# Editing an antibody against a DUF2188 domain-containing protein

The target, a DUF2188 domain-containing protein from Actinomycetes: MSQPPVETYYENGKWKDKVEGKERAFKTFETKAEAQAAGRERAKELETEHIIKNMDGKISEKKSYGNDPRPPKGSRG

The starting antibody Fv, numbered sequentially along each chain: VH: EVQLLESGGGLVQPGGSLRLSCAASGFTFSKYDMNWVRQAPGKGLEWVSSIYRLRGSTYYADSVKGRFTISRDNSKNTLYLQMNSLRAEDTAVYYCAGFKFALGMAVWGQGTTVTVSS VL: DIQMTQSPSSLSASVGDRVTITCRSSQRILYDLNWYQQKPGKAPKLLIFVADRLYSGVPSRFRGSGSETDFTLTISGLQPEDSATYYCQQDDGHVYTFGGGTKVEIK

Computed backbone of the complex, before any changes:
Amino acid sequence: MSQPPVETYYENGKWKDKVEGKERAFKTFETKAEAQAAGRERAKELETEHIIKNMDGKISEKKSYGNDPRPPKGSRG
Amino acid sequence: EVQLLESGGGLVQPGGSLRLSCAASGFTFSKYDMNWVRQAPGKGLEWVSSIYRLRGSTYYADSVKGRFTISRDNSKNTLYLQMNSLRAEDTAVYYCAGFKFALGMAVWGQGTTVTVSS
Amino acid sequence: DIQMTQSPSSLSASVGDRVTITCRSSQRILYDLNWYQQKPGKAPKLLIFVADRLYSGVPSRFRGSGSETDFTLTISGLQPEDSATYYCQQDDGHVYTFGGGTKVEIK
Repeated sequence: MSQPPVETYYENGKWKDKVEGKERAFKTFETKAEAQAAGRERAKELETEHIIKNMDGKISEKKSYGNDPRPPKGSRG
Repeated sequence: EVQLLESGGGLVQPGGSLRLSCAASGFTFSKYDMNWVRQAPGKGLEWVSSIYRLRGSTYYADSVKGRFTISRDNSKNTLYLQMNSLRAEDTAVYYCAGFKFALGMAVWGQGTTVTVSS
Repeated sequence: DIQMTQSPSSLSASVGDRVTITCRSSQRILYDLNWYQQKPGKAPKLLIFVADRLYSGVPSRFRGSGSETDFTLTISGLQPEDSATYYCQQDDGHVYTFGGGTKVEIK
């Protein structure tokens, strides 16, 4: 039913986007801004969640692009 | 050469219907999320509707929900907008626009004019 | 829906001037903002995407900046051909929203 989230993250000196559960990033960028835009587009197209992580791996932003109502505070991380 | 060409505009009475087409050439149409954007005379740009490439999901501005239907036929490289229950405020130039992967609406047609008048 | 408030609605400036147009979103949109130029009788053209990236073929005197809620388009060294209306547009959500436009006129 729901599609896996799209993740924007930092690895090996580059910003990357992948679909959660996939081994490889589908896109790699020099800047966070570019990676966020690409990850957002994919998440919108898949109607799933876009998870953005800082360089240290902590989640800095989550946005939902599915049909789900907005979850209660705290359940989104 | 990348092109989008709208057609199907015209004069129609309130309550009437009209179907717009947008023919694409010079690029891989199926790789674009497609949009309709309109502009009333002397006014700014207003997004009308989108259809996404991956799942075919559709989204509409509140002003047209329930009255307009966006669709695409990738085998014909054509985007459509079915407009029903037309109102005077729908009078505008209608542009089709292609949204390519994180670049915004990079490709635009010349527009087709819809006039809703009794 | 995300509302985009653009200011000023119009401005008049001389060739060579530095012009600044602002765009403010009603909610946080990170970098998901594009800028378009539209000349009378023509379709819009993409200028800037992802808040600050210059689209191919756009002169370097155009610069985008900002993030989250406050965004700026700057034209440094205004040219006669820059007389146009400029629109910001958010694509953070499924419902896209344009700003009201800024008409730039040459004195």

All structures and binding effects here, however plausible, are computed rather than measured.

## 1. Heavy Phe101→Leu

Heavy Phe101, in CDR-H3, rests against target Lys27 and Ala38. What happens when its ring becomes a branched side chain?

The design is predicted to bind worse than the parent sequence (the best so far) and is dropped. No reliable pose emerges, but leucine may cover this surface less well than a flat ring.

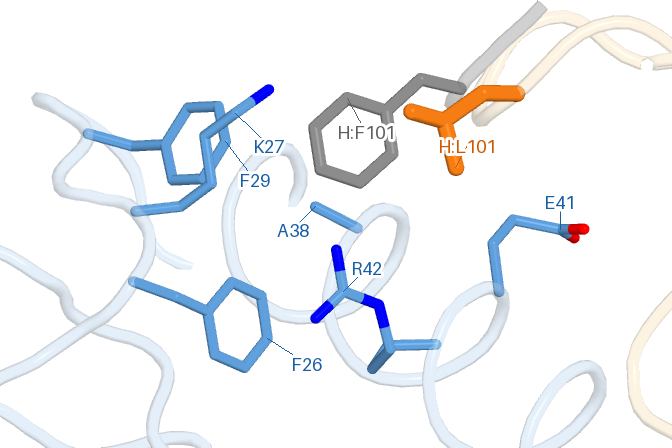
Heavy Phe101→Leu near target Lys27 and Ala38, with the old side chain gray, the new one orange and target residues blue. Each close-up shows one of several predicted models, with close polar atoms joined by dashes; the discussion ignores those that don't recur across predictions.

## 2. Heavy Phe101→Tyr/Ala102→Ser

Heavy Phe101 touches target Lys27 and Ala38, while heavy Ala102 lies against the helical Ala37 and Ala38. How does adding a hydroxyl to each fare?

The pair scores below the parent sequence and is discarded. Its placement is uncertain. A hydroxyl may be costly against the target's alanines, but neither edit can be singled out.

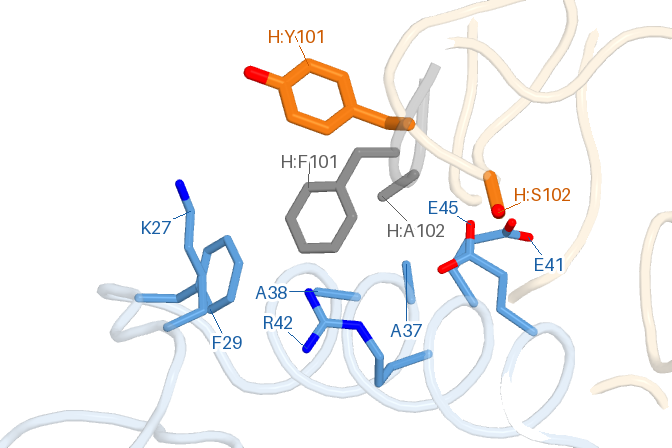
Heavy Phe101→Tyr/Ala102→Ser, laid onto the parent pose, near target Lys27, Ala37 and Ala38.

## 3. Heavy Tyr52→Ser/light Tyr31→Asn

Heavy Tyr52, in CDR-H2, packs against target Lys44 and Glu45; light Tyr31, in CDR-L1, meets target Ala33 and Gln36. What do smaller polar residues do here?

They are expected to reduce affinity and are not kept. The complex cannot be modelled confidently, though removing two rings plausibly costs packing along the target helix.

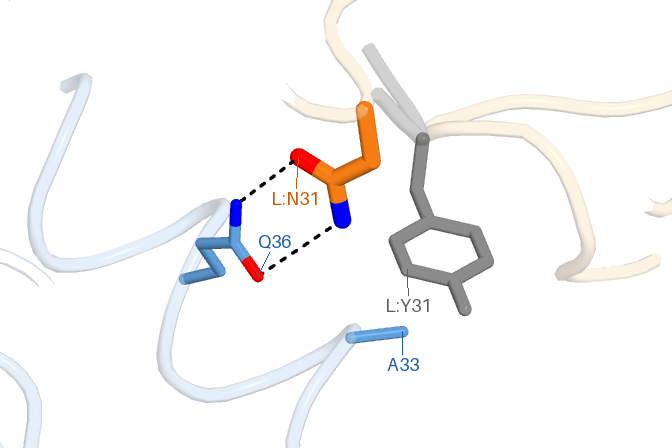
Light Tyr31→Asn beside target Ala33 and Gln36.

## 4. Light Tyr31→His/His94→Glu

Light Tyr31 contacts target Ala33 and Gln36. Light His94, in CDR-L3, leans on target Lys44 and Tyr65 and hydrogen-bonds to the latter's backbone. How does this pair compare?

It brings a predicted loss, so the parent sequence stays. Without a dependable pose, the cause is unclear.

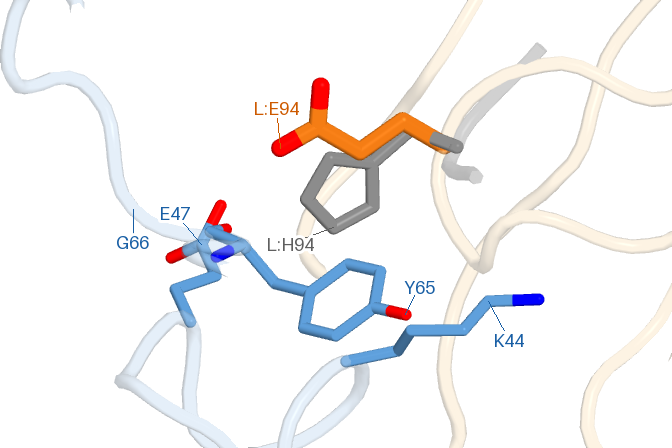
Light His94→Glu, laid onto the parent pose, near target Lys44 and Tyr65.

## 5. Light Asp91→Arg

Light Asp91, in CDR-L3, hydrogen-bonds through its backbone to target Lys44. What follows from reversing its charge?

The edit is expected to enhance affinity, and this design becomes the parent sequence. The backbone bond survives, although arginine brings positive charge close to target Lys44. As the pose shifts, light Asp32 gains a salt bridge to that lysine, light Leu30 meets target Arg40, and the heavy Phe101 backbone bonds to target Glu41. Heavy Phe101 leaves target Lys27, and light Arg28 loses its bridge to target Glu61. The benefit may come from this overall reseating.

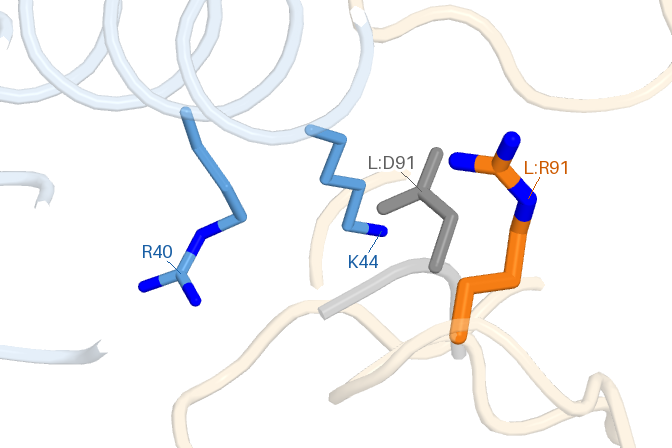
Light Asp91→Arg near target Arg40 and Lys44.

## 6. Heavy Phe101→Leu/light Asp92→Val

Heavy Phe101 now touches target Ala38 and bonds through its backbone to Glu41. Light Asp92 forms a salt bridge with target Lys63. What is the effect of two aliphatic replacements?

The design scores far below the parent sequence and is dropped. No trustworthy pose results. Valine cannot form the salt bridge and leucine has already fared poorly, so both may contribute.

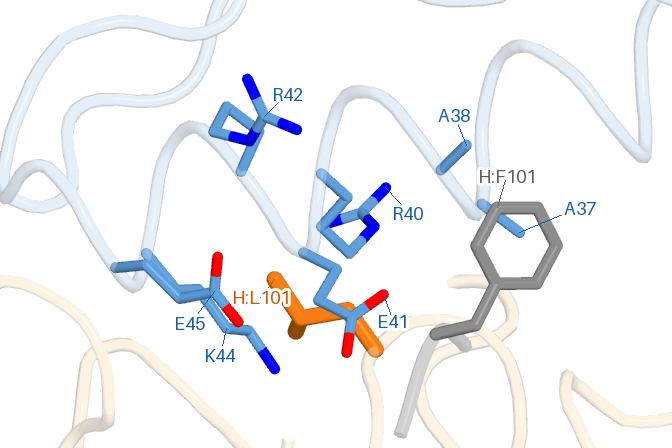
Heavy Phe101→Leu, laid onto the parent pose, near target Ala38 and Glu41.

## 7. Light Asp92→Asn

Light Asp92 pairs with Lys63 on a target strand. How does a neutral residue of similar shape compare?

The predicted loss is large, and aspartate stays. The pose is unresolved, but so small a change in shape suggests that the negative charge matters.

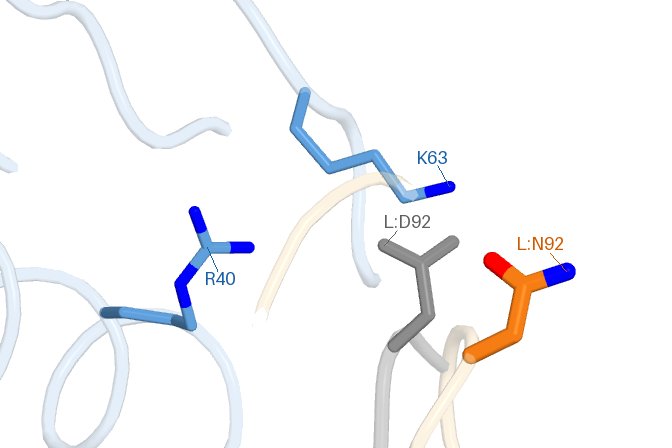
Light Asp92→Asn, laid onto the parent pose, near target Arg40 and Lys63.

## 8. Heavy Phe101→His

Heavy Phe101 has its ring on target Ala38 and its backbone bonded to Glu41. What does a smaller, more polar ring do?

Predicted affinity is about unchanged, and the parent sequence stands. Histidine keeps the bond to target Glu41 but not the Ala38 contact, and heavy Ala102 loses its own backbone bond to Glu41. Unlike leucine, histidine is flat and aromatic, which may suffice.

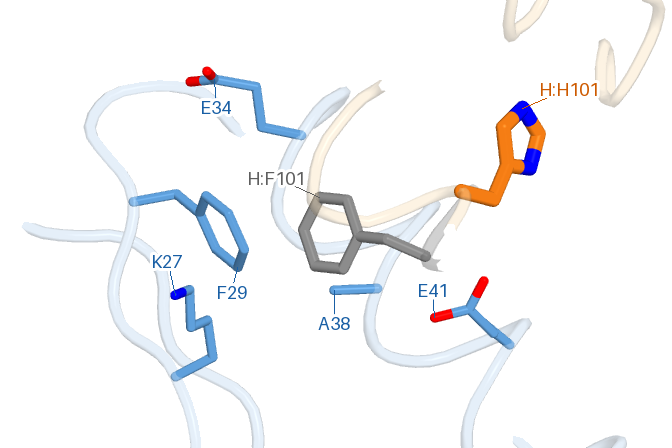
Heavy Phe101→His near target Ala38 and Glu41.

## 9. Heavy Ala102→His/light Tyr31→Gln

The heavy Ala102 backbone bonds to target Glu41, while light Tyr31 packs against and hydrogen-bonds to target Gln36. What comes of adding a ring at one site and removing one at the other?

This design is predicted to bind better, and both edits enter the parent sequence. The old contacts go: heavy His102 reaches target Lys27, and light Gln31 only grazes target Arg40. Histidine may fill space that alanine leaves empty, but the credit cannot be divided.

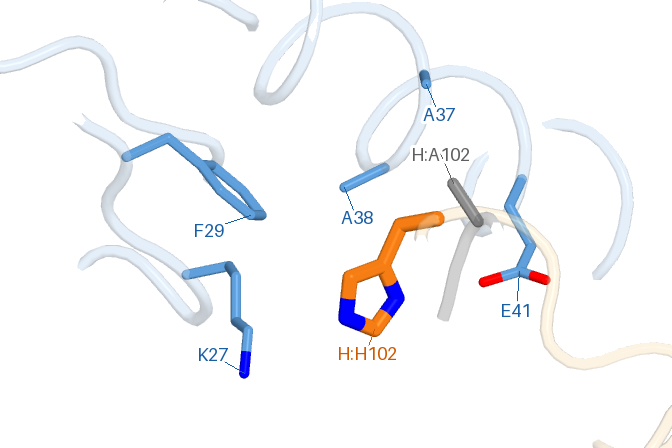
Heavy Ala102→His near target Lys27, Ala38 and Glu41.

## 10. Heavy Arg55→Gly

Heavy Arg55, in CDR-H2, lies against target Gln3 and Leu46 and forms a salt bridge with Glu47, just past the helix. What if its side chain is removed?

Affinity is expected to fall sharply, so the edit is dropped. No confident placement is found. Glycine probably forfeits both packing and charge pairing, and may loosen the loop.

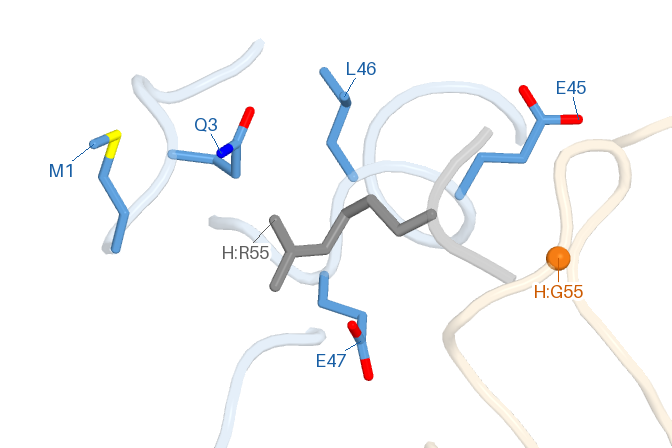
Heavy Arg55→Gly, laid onto the parent pose, near target Gln3, Leu46 and Glu47.

## 11. Heavy Arg55→Ser/Ser57→Arg

Heavy Arg55 touches target Gln3 and Leu46 and bridges to Glu47, which heavy Ser57 contacts and hydrogen-bonds to. How does swapping them fare?

The design scores level with the parent sequence and is not adopted. In a shifted pose, heavy Arg57 takes over the bridge to target Glu47, and both new residues hydrogen-bond to target Glu45, which loses its bridge to heavy Arg53. An arginine can apparently serve target Glu47 from either position.

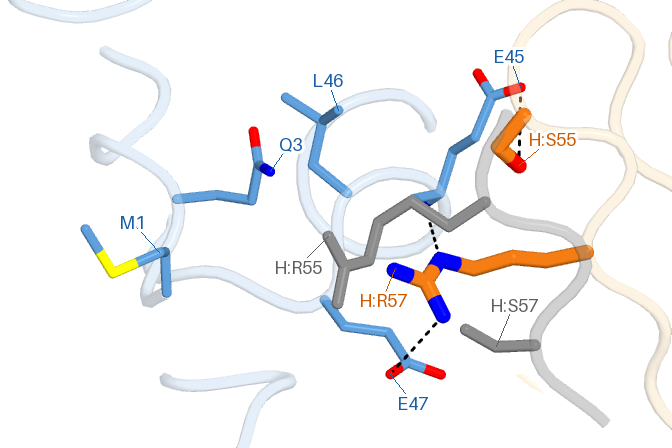
Heavy Arg55→Ser/Ser57→Arg near target Glu45, Leu46 and Glu47.

## 12. Heavy Arg53→Glu/light His94→Ile

Heavy Arg53, in CDR-H2, bridges to target Glu45 but sits near the like-charged Arg42. Light His94 touches target Lys44 and Tyr65, bonding to the latter's backbone. What do a charge reversal and a nonpolar replacement do together?

The pair is predicted to bind worse and is set aside. Heavy Glu53 bridges to target Arg42 but now faces the like-charged Glu45, while light Ile94 keeps only the Tyr65 packing. The pose moves, and heavy Arg55 loses its bridge to target Glu47. Either edit could be responsible.

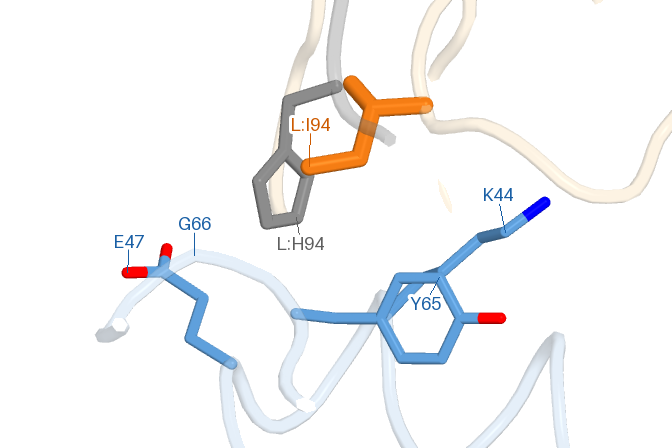
Light His94→Ile near target Lys44 and Tyr65.

## 13. Heavy Phe101→Tyr

Heavy Phe101 now rests on target Ala37, its backbone still bonded to Glu41. What does the hydroxyl do on its own?

Predicted binding hardly changes, and phenylalanine stays. Tyrosine keeps the backbone bond but loses the Ala37 contact, again suggesting that different rings are tolerated. This casts some suspicion on heavy Ser102 in design 2, though the parent sequence has since changed.

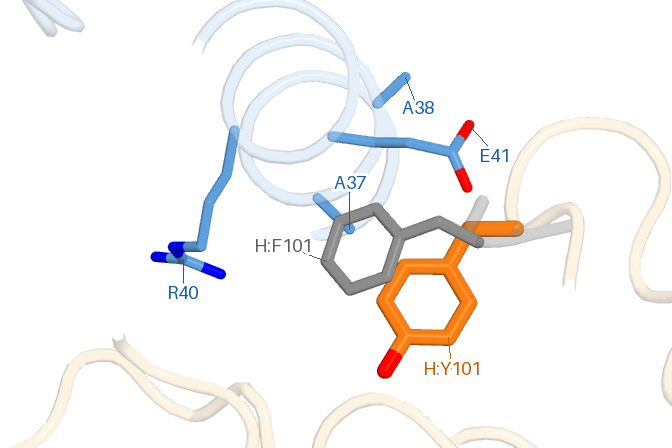
Heavy Phe101→Tyr near target Ala37 and Glu41.

## 14. Light Arg28→Lys

Light Arg28, in CDR-L1, has no stable target contact at this stage. How does another positive residue compare?

The two score about alike, so the parent sequence remains. Lysine finds no lasting partner either, which likely explains the tie.

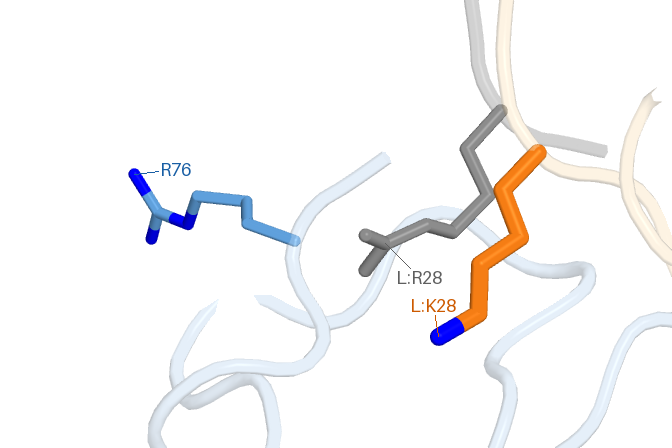
Light Arg28→Lys with target Arg76.

## 15. Light Gly93→Ser

Light Gly93, in CDR-L3, only brushes target Lys44 and Tyr65. What does a small side chain do here?

It gives a large predicted gain and joins the parent sequence. Serine's backbone hydrogen-bonds to target Lys44, and the pose shifts. Heavy Phe99 meets target Glu41, and heavy Phe101 trades target Ala37 for Phe26 and Lys27. Heavy Arg53 no longer packs against target Glu45, and heavy Ser57 loses its hydrogen bond to Glu47. Being less flexible than glycine, serine may steady the loop in a favorable shape.

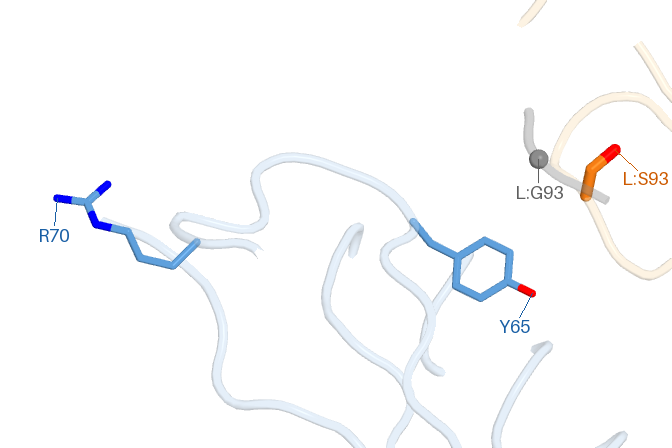
Light Gly93→Ser near target Tyr65 and Arg70.

## 16. Heavy Arg53→Ala

Heavy Arg53 now shows only a like-charge approach to target Arg42. What happens when it is trimmed?

The design is predicted to bind much worse and is dropped. Alanine makes no stable contact, heavy Arg55 loses its bridge to target Glu47, and heavy Phe101 stops packing against Glu41, despite a few new contacts elsewhere. Arginine's own contacts do not explain the loss; it may support the loop or offset nearby acidic residues.

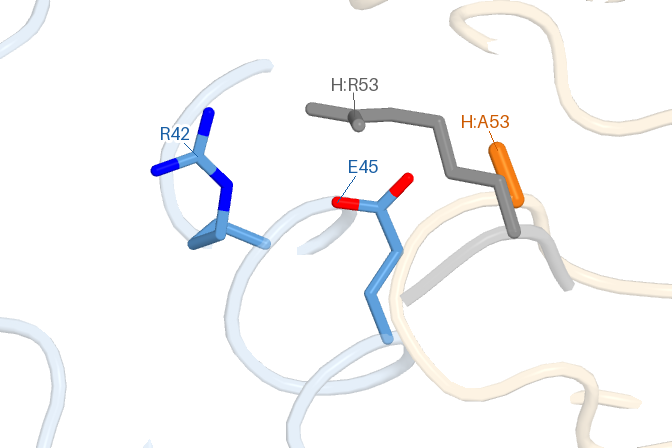
Heavy Arg53→Ala near target Arg42 and Glu45.

## 17. Light Arg91→Ser

Light Arg91 now forms a salt bridge with target Glu41, besides its backbone bond to Lys44. How does a short neutral residue fare?

It is expected to reduce affinity greatly, so arginine stays. The backbone bond persists, but the bridge is gone, and CDR-H2 rearranges, with heavy Arg55 losing target Glu47. Since aspartate also scores below arginine, a long positive side chain probably suits this site.

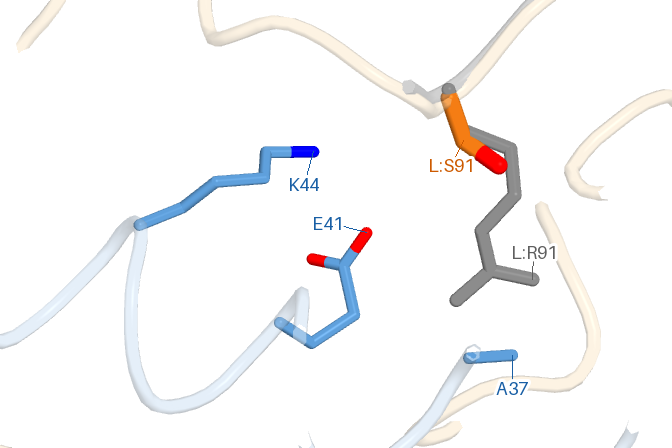
Light Arg91→Ser near target Glu41 and Lys44.

## 18. Heavy Tyr52→Thr

Heavy Tyr52 lies across target Lys44 and Glu45. What is the effect of a compact side chain?

The result is a large predicted loss, and the edit is not kept. Threonine scarcely reaches target Glu45, and heavy Asp33, Arg55 and Ser57 each lose a packing contact. The broad ring probably covers these long target side chains as a short residue cannot, consistent with design 3.

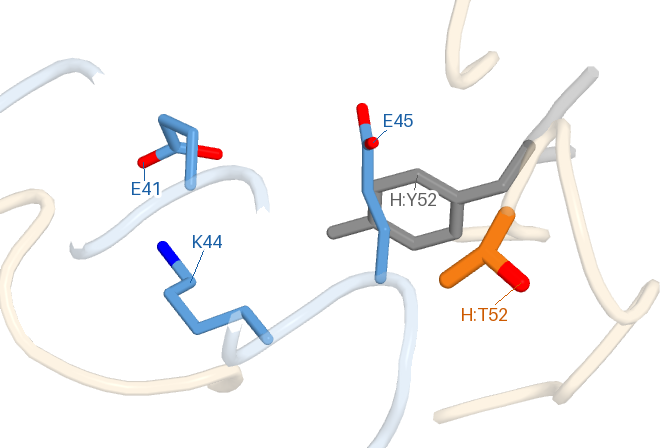
Heavy Tyr52→Thr near target Lys44 and Glu45.

## What the target wants

Design 15 is the best overall, carrying heavy Ala102→His and light Tyr31→Gln/Asp91→Arg/Gly93→Ser. It is predicted to bind far better than the starting antibody, with a confidently modelled interface.

Its sequence: VH: EVQLLESGGGLVQPGGSLRLSCAASGFTFSKYDMNWVRQAPGKGLEWVSSIYRLRGSTYYADSVKGRFTISRDNSKNTLYLQMNSLRAEDTAVYYCAGFKFHLGMAVWGQGTTVTVSS VL: DIQMTQSPSSLSASVGDRVTITCRSSQRILQDLNWYQQKPGKAPKLLIFVADRLYSGVPSRFRGSGSETDFTLTISGLQPEDSATYYCQQRDSHVYTFGGGTKVEIK

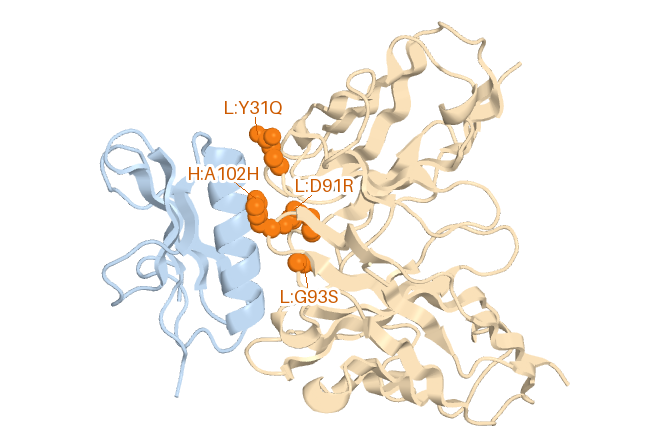
The final complex, with the target pale blue, the binder pale orange and side chains that differ from the start as orange spheres.

The predictions favor matching the charges along and beside the target helix. Light 91 suits arginine, paired with target Glu41, and light 92 suits aspartate, paired with target Arg40 and Lys63. Target Glu47 calls for an arginine at heavy 55, or at heavy 57 in the swapped arrangement. Serine is preferred to glycine at light 93, where the backbone bonds to target Lys44.

They also favor rings: tyrosine at heavy 52 over target Lys44 and Glu45, and an aromatic at heavy 101, where phenylalanine ends up spanning the helix and target Phe26 and Lys27. Heavy His102 meets target Phe29, Glu34 and Ala38, and light His94 holds target Lys44 and Tyr65, though neither position is tested alone.

The edits to avoid, by these predictions, are neutralizing light Asp92, shortening light Arg91 or heavy Tyr52, putting leucine at heavy 101, and removing heavy Arg55 without a replacement charge. Heavy Arg53 is also best kept, even though its contacts make it look dispensable.